Target, ribonuclease H from Cupriavidus pinatubonensis: MQEVIIYSDGACKGNPGRGGWGAVLVAGTNEKELFGGEANTTNNRMEMTAVIEALRALKRPCTVQVYTDSQYVQKGISEWLPGWKARGWKTADKKPVKNADLWQELDTLVQPHKITWHWVRGHNGHPGNERADALANRGVASLAS

Starting design, a 63-residue minibinder: EFLEKLNPKTPEDYDKVYNLLMKIYRELKKRFGEKSEAAKDMKYLVDKIIDFQAEYFEEVNER

Modelled complex:
């Protein structure tokens, strides 16, 4: 399997507000930078979108190391999704799970890969995630025109 | 109201509550079956604590 390292970050001016997402994908000597913007979104949605778009860019099953500073993404993947899937994407009170659209897409995209998740506490000391942060902010800026 | 009395205040507090409820749920399921009222009631509480944890992270807005 190809080994890929993904650094991801999301940003949002206000919550909700103008958002951006960024990701850096590293495979051997090759690197790819992705970013985008979305009006009227949230920080959590942008964090999820960064990971989703990075995984979508993978064209075959990979061994993936994902670095994110989002506990929301990490806990959703590791703790919350099994129950939500089993209950048809409903809360215990049978209300729609918030951001279920993105959670469903993320769940689909992770299946073909072997993924190790790394939660990065803050943005200091992790150059890859600082690059992803810069790309997320470029995504926000792209909406200002 | 019951989960509010548990008063989880951090992600670690939510994890502790979840682990305790899951231990109880697994024992009830083993002893009385998954479809028993006791197991179903405990499963609902497990699902509720997950929902509260997700809501906590949605409200804290880490950025």
């Amino acid at each position: 399997m190809q080994e890929v390292i993904i650094y991801s970050d999301g940003a949002c001016k206000g919550n909700p507000g103008r958002g951006g997402w960024g990701a850096v994908l590293v495979a051997g000597t090759n690197e790819k930078e992705l970013f985008g913007g979305e009006a009227n979104t949230t920080n959590n949605r942008m964090e999820m979108t960064a990971v989703i778009e990075a995984l979508r860019a993978l064209k075959r099953p990979c061994t993936v190391q994902v670095y994110t500073d989002s506990q929301y993404v990490q806990k959703g993947i590791s703790e919350w999704l099994p129950g939500w899937k089993a209950r048809g994407w409903k809360t215990a009170d049978k209300k729609p799970v918030k951001n279920a659209d993105l959670w469903q897409e993320l769940d689909t995209l992770v299946q073909p890969h072997k993924i190790t998740w790394h939660w990065v506490r803050g943005h200091n000391g992790h150059p890859g995630n600082e690059r992803a942060d810069a790309l997320a902010n470029r995504g926000v800026a792209s909406l200002a025109s | 109201e019951f989960l509010e009395k548990l008063n989880p205040k951090t992600p670690e507090d939510y994890d502790k509550v979840y682990n305790l409820l899951m231990k109880i749920y697994r024992e009830l399921k083993k002893r009385f079956g998954e479809k028993s009222e006791a197991a179903k009631d405990m499963k609902y509480l497990v699902d509720k604590i997950i929902d509260f944890q997700a809501e906590y992270f949605e409200e804290v807005n880490e950025r």

Every structure and binding effect below was computed, and none was measured.

## Variant 1

I50->F + V60->T + N61->G merited a look, as it improved predicted binding over the starting design. In the binder's third helix, I50 had rested against target W80, and the larger F50 reached both W80 and E79. In the binder's tail, N61 had only grazed target N43, whereas G61 hydrogen-bonded to it through the backbone. Binder position 60 made no lasting contact as either valine or threonine. Elsewhere, binder D51 and E58 gained hydrogen bonds to target W84 and N99, respectively.

An aromatic ring may cover the tryptophan surface better, and glycine may let the tail bend toward the target, but no replacement was tested alone. All three were carried forward as the running best.

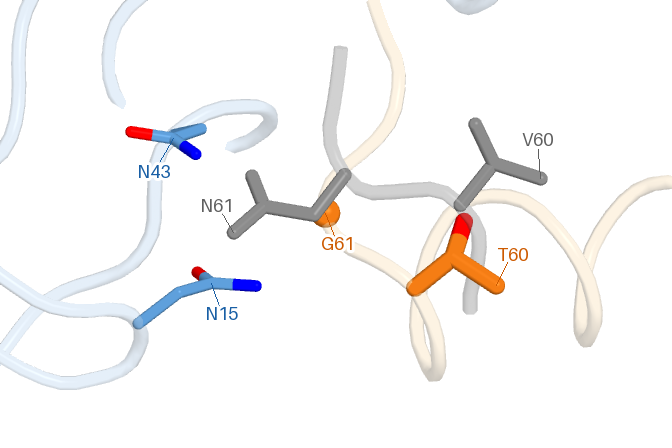
Binder N61->G and V60->T near target N15 and N43, with old side chains in gray, new ones in orange and target residues in blue. The close-ups each come from a single predicted structure, whose polar contacts are dashed; the text goes by what most predictions agree on, which may be fewer bonds.

## Variant 2

Here is what D47->S + K48->N did to the binder: it lowered predicted affinity. Both third-helix residues had formed salt bridges, binder D47 with target R87 and binder K48 with target D93, and K48 had also lain against target A92. The variant could not be placed reliably on the target, so its new contacts were unknown. Neutralizing two complementary charges was a plausible cause, though their shares could not be separated. The running best stood.

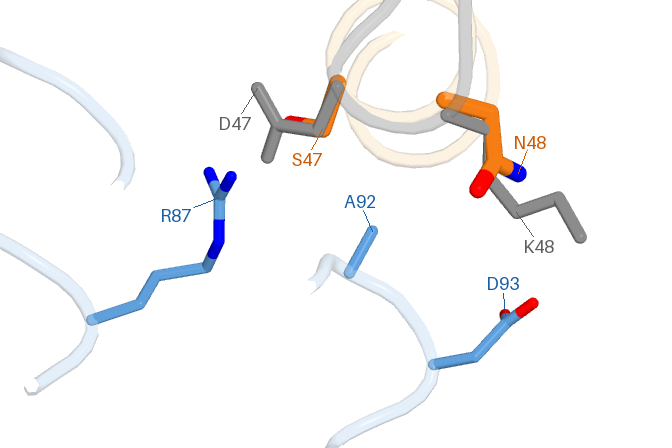
Binder D47->S + K48->N with target R87, A92 and D93.

## Variant 3

T60->S, at the end of the binder's third helix, weakened predicted binding. T60 had held no persistent contact with the target, and the serine variant gave no trustworthy bound structure. Serine lacks threonine's branching methyl group, which might matter for local shape, but the contacts did not explain the loss. T60 was kept.

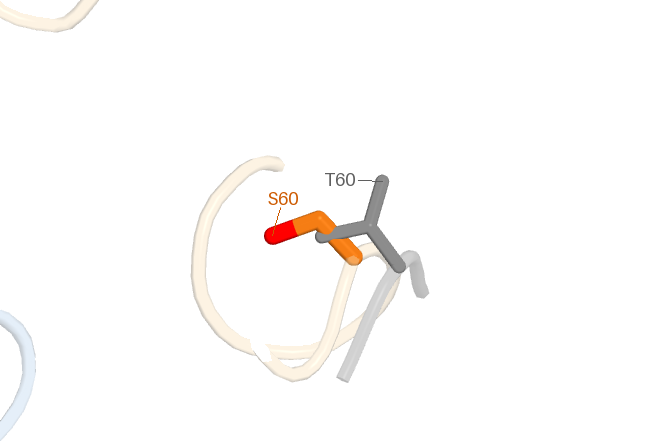
Binder T60->S, with no target residue near enough to draw.

## Variant 4

With K48->R in place, computed binding stayed about level. Like lysine, arginine at this third-helix position lay against target A92 and D93 and formed a salt bridge with D93. Further along, binder E58 traded its hydrogen bond to target N99 for contact with target K98. Either long, positive side chain seemed to suit position 48, and the running best retained lysine.

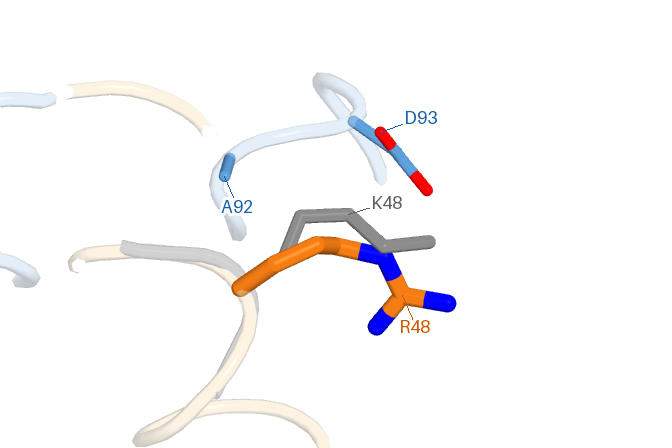
Binder K48->R with target A92 and D93.

## Variant 5

For F57->T, predicted affinity was flagged as down. Binder F57, in the third helix, had nestled among target Q71, Y72, K75 and W80, with its backbone hydrogen-bonded to target N44. No dependable pose emerged for T57. A small polar side chain probably could not fill the space between two aromatic rings and the aliphatic stem of a lysine, and threonine is also less favorable in helices. The replacement was dropped.

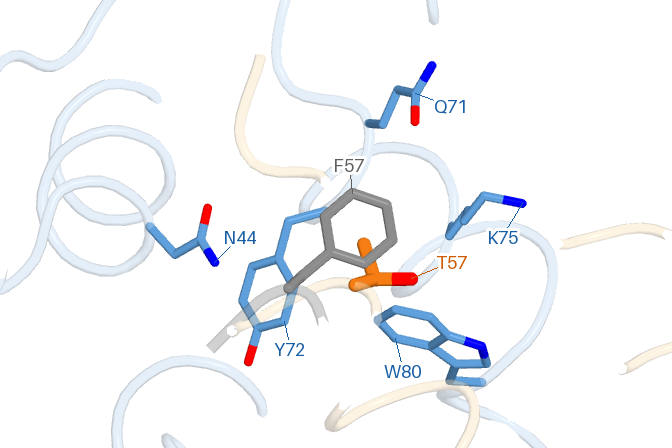
Binder F57->T with target N44, Q71, Y72, K75 and W80.

## Variant 6

When the binder carried D51->Y + E58->M + R63->K, its predicted affinity fell sharply. In the third helix, binder D51 had hydrogen-bonded to target W84 and the A92 backbone, paired with R87 and touched T91. Binder E58 had hydrogen-bonded to target Y72 and N99. At the tail's tip, binder R63 had formed salt bridges with target D9 and E47 and a hydrogen bond to the G10 backbone.

The new complex was too uncertain to read. Tyrosine and methionine lack the carboxylates behind those polar contacts, and lysine keeps arginine's charge without its broad hydrogen-bonding group. Any of these losses could have contributed, and none of the replacements was kept.

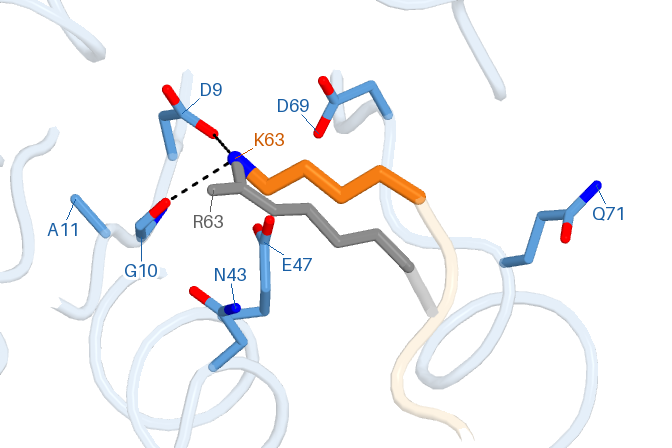
Binder R63->K with target D9, G10, A11, N43, E47, D69 and Q71.

## Variant 7

Y18->H + E59->R was of interest because it improved modelled binding. Neither binder position 18, in the second helix, nor 59, in the third, engaged the target steadily before or after. Neighboring binder E58 regained contact with target K98 and lost its hydrogen bond to target N99. An indirect effect on helix packing or overall charge was possible, but the contacts offered no clear reason. Both replacements entered the running best.

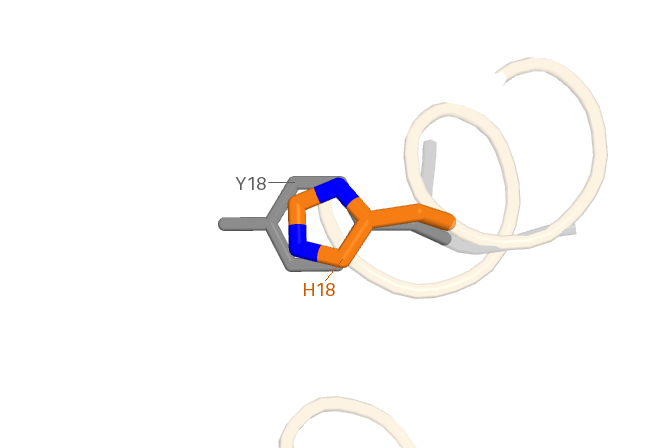
Binder Y18->H, with no target residue within drawing range.

## Variant 8

The effect of D15->M + D47->E + F50->K was a large drop in predicted affinity. Binder D15, in the second helix, had formed a salt bridge with target K75, and M15 made no stable contact. Binder E47 preserved the aspartate's salt bridge to target R87. Binder K50 still touched target W80 and hydrogen-bonded to the E79 backbone, but put a flexible, charged chain where a ring had been.

The lost salt bridge and lost aromatic surface looked like the likelier causes, although the longer acid at position 47 could not be cleared. The running best was unchanged.

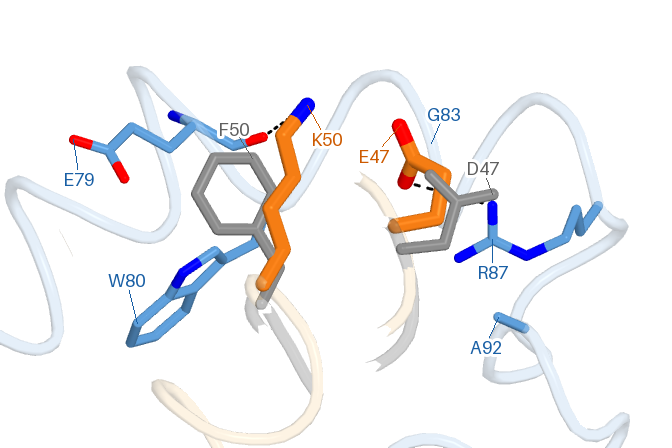
Binder D47->E and F50->K with target E79, W80, G83, R87 and A92.

## Variant 9

D15->E + A54->I + G61->M in the binder weakened computed binding. Despite keeping the charge, binder E15 lost the salt bridge to target K75. In the third helix, binder I54 lay against target W80 and W84 as alanine had. Binder M61 reached target Q71, where glycine had only brushed N15, N43 and N44.

Nearby, binder F50 shifted from target E79 toward G83 and W84, and binder D51 lost its hydrogen bond to W84. Extra bulk at position 54 may have nudged the helix along the tryptophans, but that replacement was not isolated. The variant was set aside.

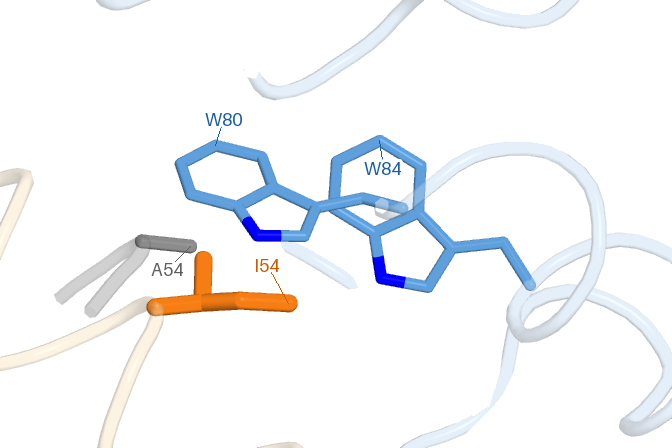
Binder A54->I with target W80 and W84.

## Variant 10

With N19->R + R26->E + D47->G in place, predicted binding fell. Binder positions 19 and 26, in the second helix, had no settled target contact in either form. Binder G47 lost the salt bridge to target R87 and only skimmed R87 and A92. This again suggested a role for an acid at position 47, though glycine can also loosen a helix and the other replacements altered charge. Nothing was carried forward.

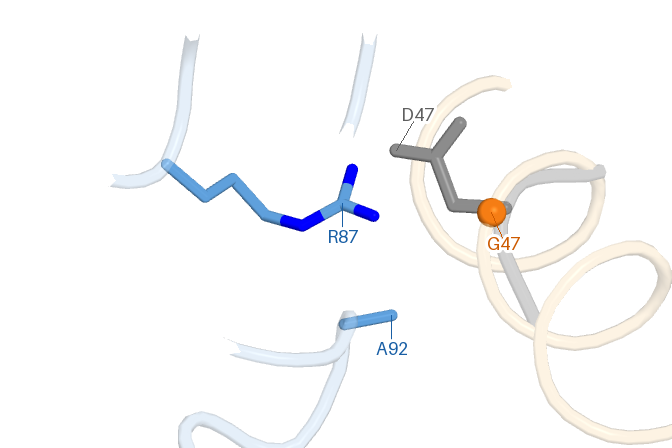
Binder D47->G with target R87 and A92.

## Variant 11

For Q53->M, predicted affinity read essentially flat. Binder Q53, in the third helix, had lain along target K75 and W80 and hydrogen-bonded to W80. Methionine, of similar length, kept the packing without the hydrogen bond. Either that bond contributed little or the more hydrophobic side chain made up for it. The running best kept Q53.

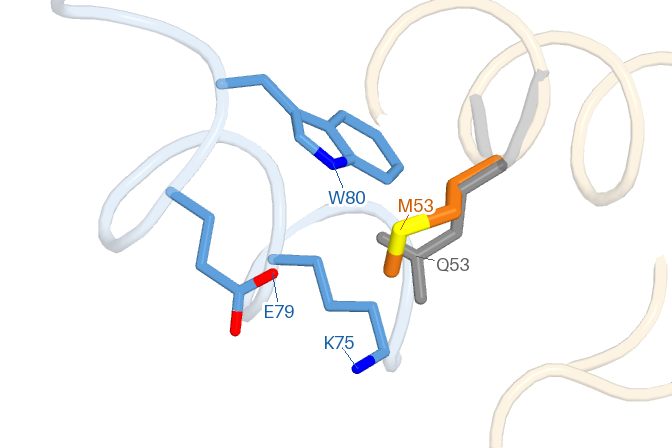
Binder Q53->M with target K75, E79 and W80.

## Variant 12

When the binder carried K48->R, now alongside H18 and R59, its expected affinity held roughly steady. Arginine again reproduced lysine's contact with target A92 and D93 and its salt bridge to D93, this time with no shifts elsewhere. The two bases appeared interchangeable in both backgrounds, and K48 stayed.

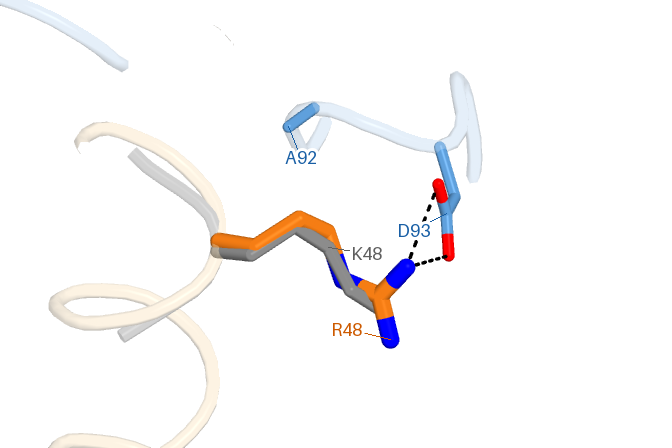
Binder K48->R beside target A92 and D93.

## Variant 13

E1->S deserved a note, since it improved predicted binding. The binder's first residue sat in a loop with no regular target contact as glutamate or serine, and the interface contacts were unchanged. Serine often caps the start of a helix, and the replacement removed a negative charge, but either explanation was conjecture. S1 joined the running best.

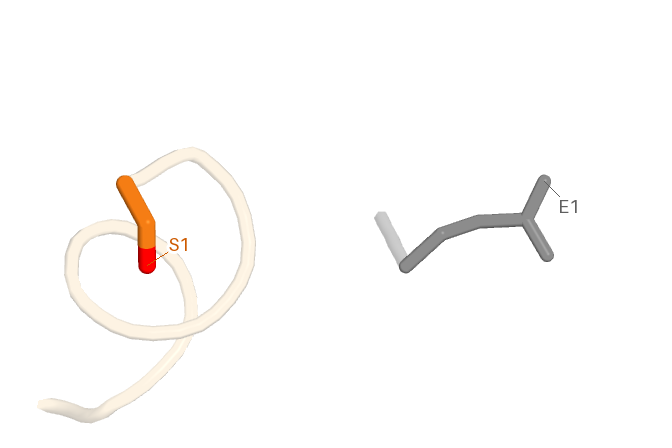
Binder E1->S, with the old binder laid onto the new pose and no target residue close enough to draw.

## Variant 14

Here is what E62->D did: it lowered computed affinity. In the binder's tail, E62 had had no steady partner. The shorter D62 settled against target S70 and Q71, hydrogen-bonding to S70 and the backbones of Q71 and Y72, but came close to the like-charged target E47.

Meanwhile, binder R63 lost its salt bridges to target D9 and E47 and its hydrogen bond to G10. The new contacts apparently did not repay the repulsion and the displaced arginine. E62 was retained.

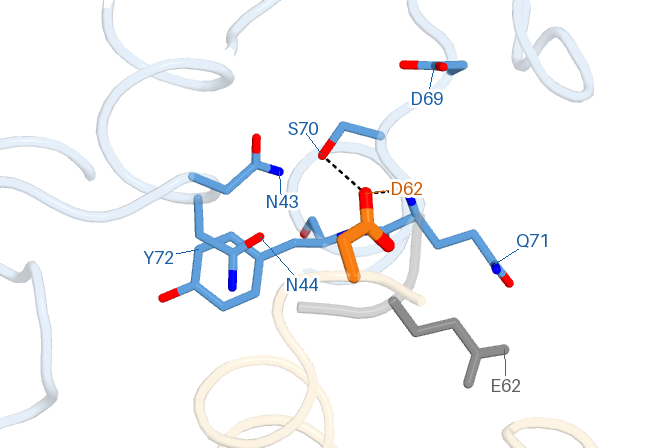
Binder E62->D with target N43, N44, D69, S70, Q71 and Y72.

## Variant 15

D15->L, in the binder's second helix, weakened modelled binding. Leucine gave up the salt bridge to target K75 and found no lasting contact in return. Binder F50 also slid from target E79 toward W84 and R87. Although binder D15 had sat near the like-charged target E79, its pairing with K75 seemed to outweigh that cost. This single replacement agreed with the M15 and E15 variants, which had also lost the bridge. D15 stayed.

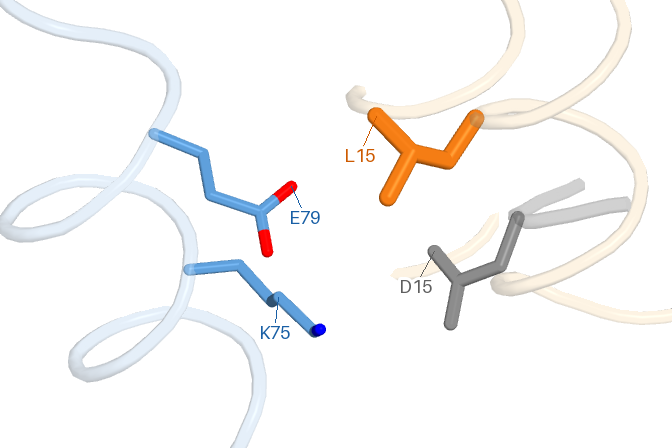
Binder D15->L with target K75 and E79.

## Variant 16

With N19->Y + F50->I + Q53->F in place, predicted binding fell steeply. Binder position 19 still had no steady contact. Binder I50 kept target W80 but no longer reached E79, and binder F53 lost glutamine's contacts with target K75 and W80.

Binder Y14 picked up contacts with target K75, E79 and W80, while binder E58 let go of target Y72. Since methionine had been tolerated at position 53, a rigid ring there may have fitted poorly and shifted the binder, though the other replacements could have shared the blame. The running best stood.

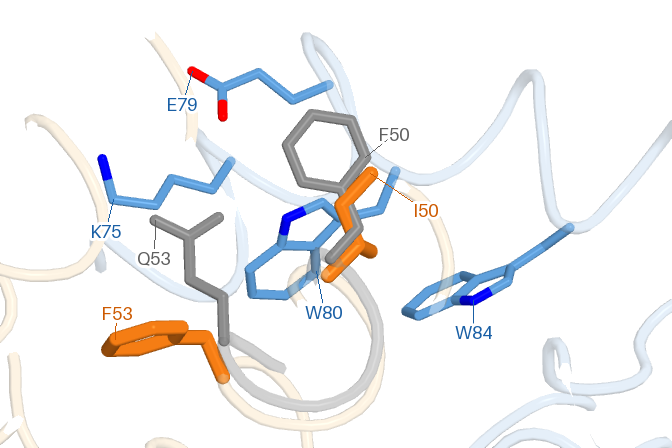
Binder F50->I and Q53->F with target K75, E79, W80 and W84.

## Variant 17

For P8->L, predicted affinity was flagged as up. Neither residue in this binder loop made sustained contact with the target. Elsewhere, binder E58 regained its hydrogen bond to target N99, and binder K48 lost its packing against target A92 and D93 while keeping the salt bridge. Removing proline may have relaxed the loop, but the contacts did not establish a cause. L8 was carried forward.

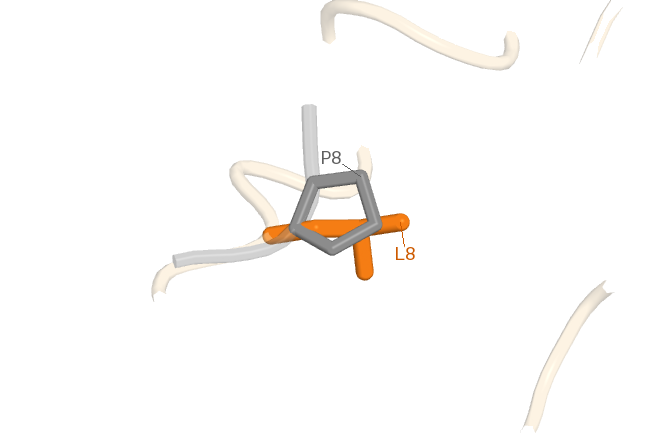
Binder P8->L, with no target residue near enough to show.

## Variant 18

When the binder carried M22->K + K40->L + Q53->M, its predicted affinity fell. Binder positions 22 and 40, in the second and third helices, had no stable target contact before or after. Binder M53 again kept the packing against target K75 and W80 without the hydrogen bond. Binder D51 lost its salt bridge to target R87, and binder K43 no longer sat near that arginine.

Because Q53->M alone had been about neutral in an earlier background, the other two replacements were the likelier cause, perhaps through the binder's own helix packing. None was kept.

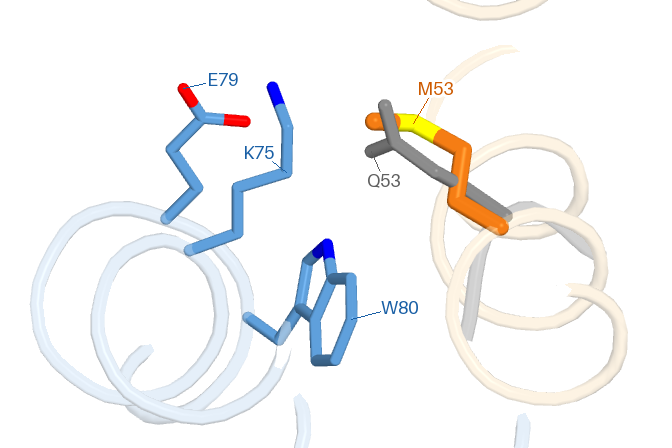
Binder Q53->M beside target K75, E79 and W80.

## Resulting design

Variant 17 was the overall best, with far better predicted binding than the start. It carried E1->S + P8->L + Y18->H + I50->F + E59->R + V60->T + N61->G.

Final sequence: SFLEKLNLKTPEDYDKVHNLLMKIYRELKKRFGEKSEAAKDMKYLVDKIFDFQAEYFERTGER

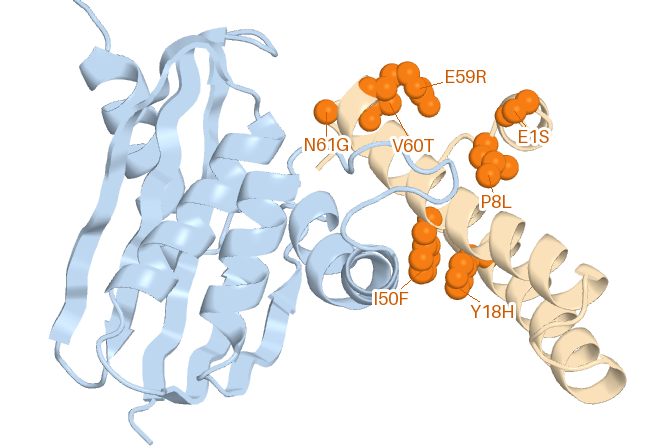
The whole final complex, with the target in pale blue, the binder in pale orange and side chains that differ from the start as orange spheres.

The predictions favored a third helix that laid aromatic F50 and F57, a small A54 and a flexible Q53 or M53 around target W80. Matched charges bordered that patch: binder D15 for target K75, an acid at binder position 47 for target R87, and lysine or arginine at binder position 48 for target D93. Binder D51 and E58 supplied carboxylates for hydrogen bonds, and binder R63 reached the acidic cluster of target D9, E47 and D69. Away from the interface, binder S1 and L8 each helped for reasons the contacts left open.

Single replacements in the binder argued against threonine at 57, leucine at 15, serine at 60 and aspartate at 62. Less certainly, since the evidence came from combined replacements, the predictions also disfavored removing the acids at 47, 51 and 58, replacing F50 or R63, and adding a ring at 53 or bulk at 54.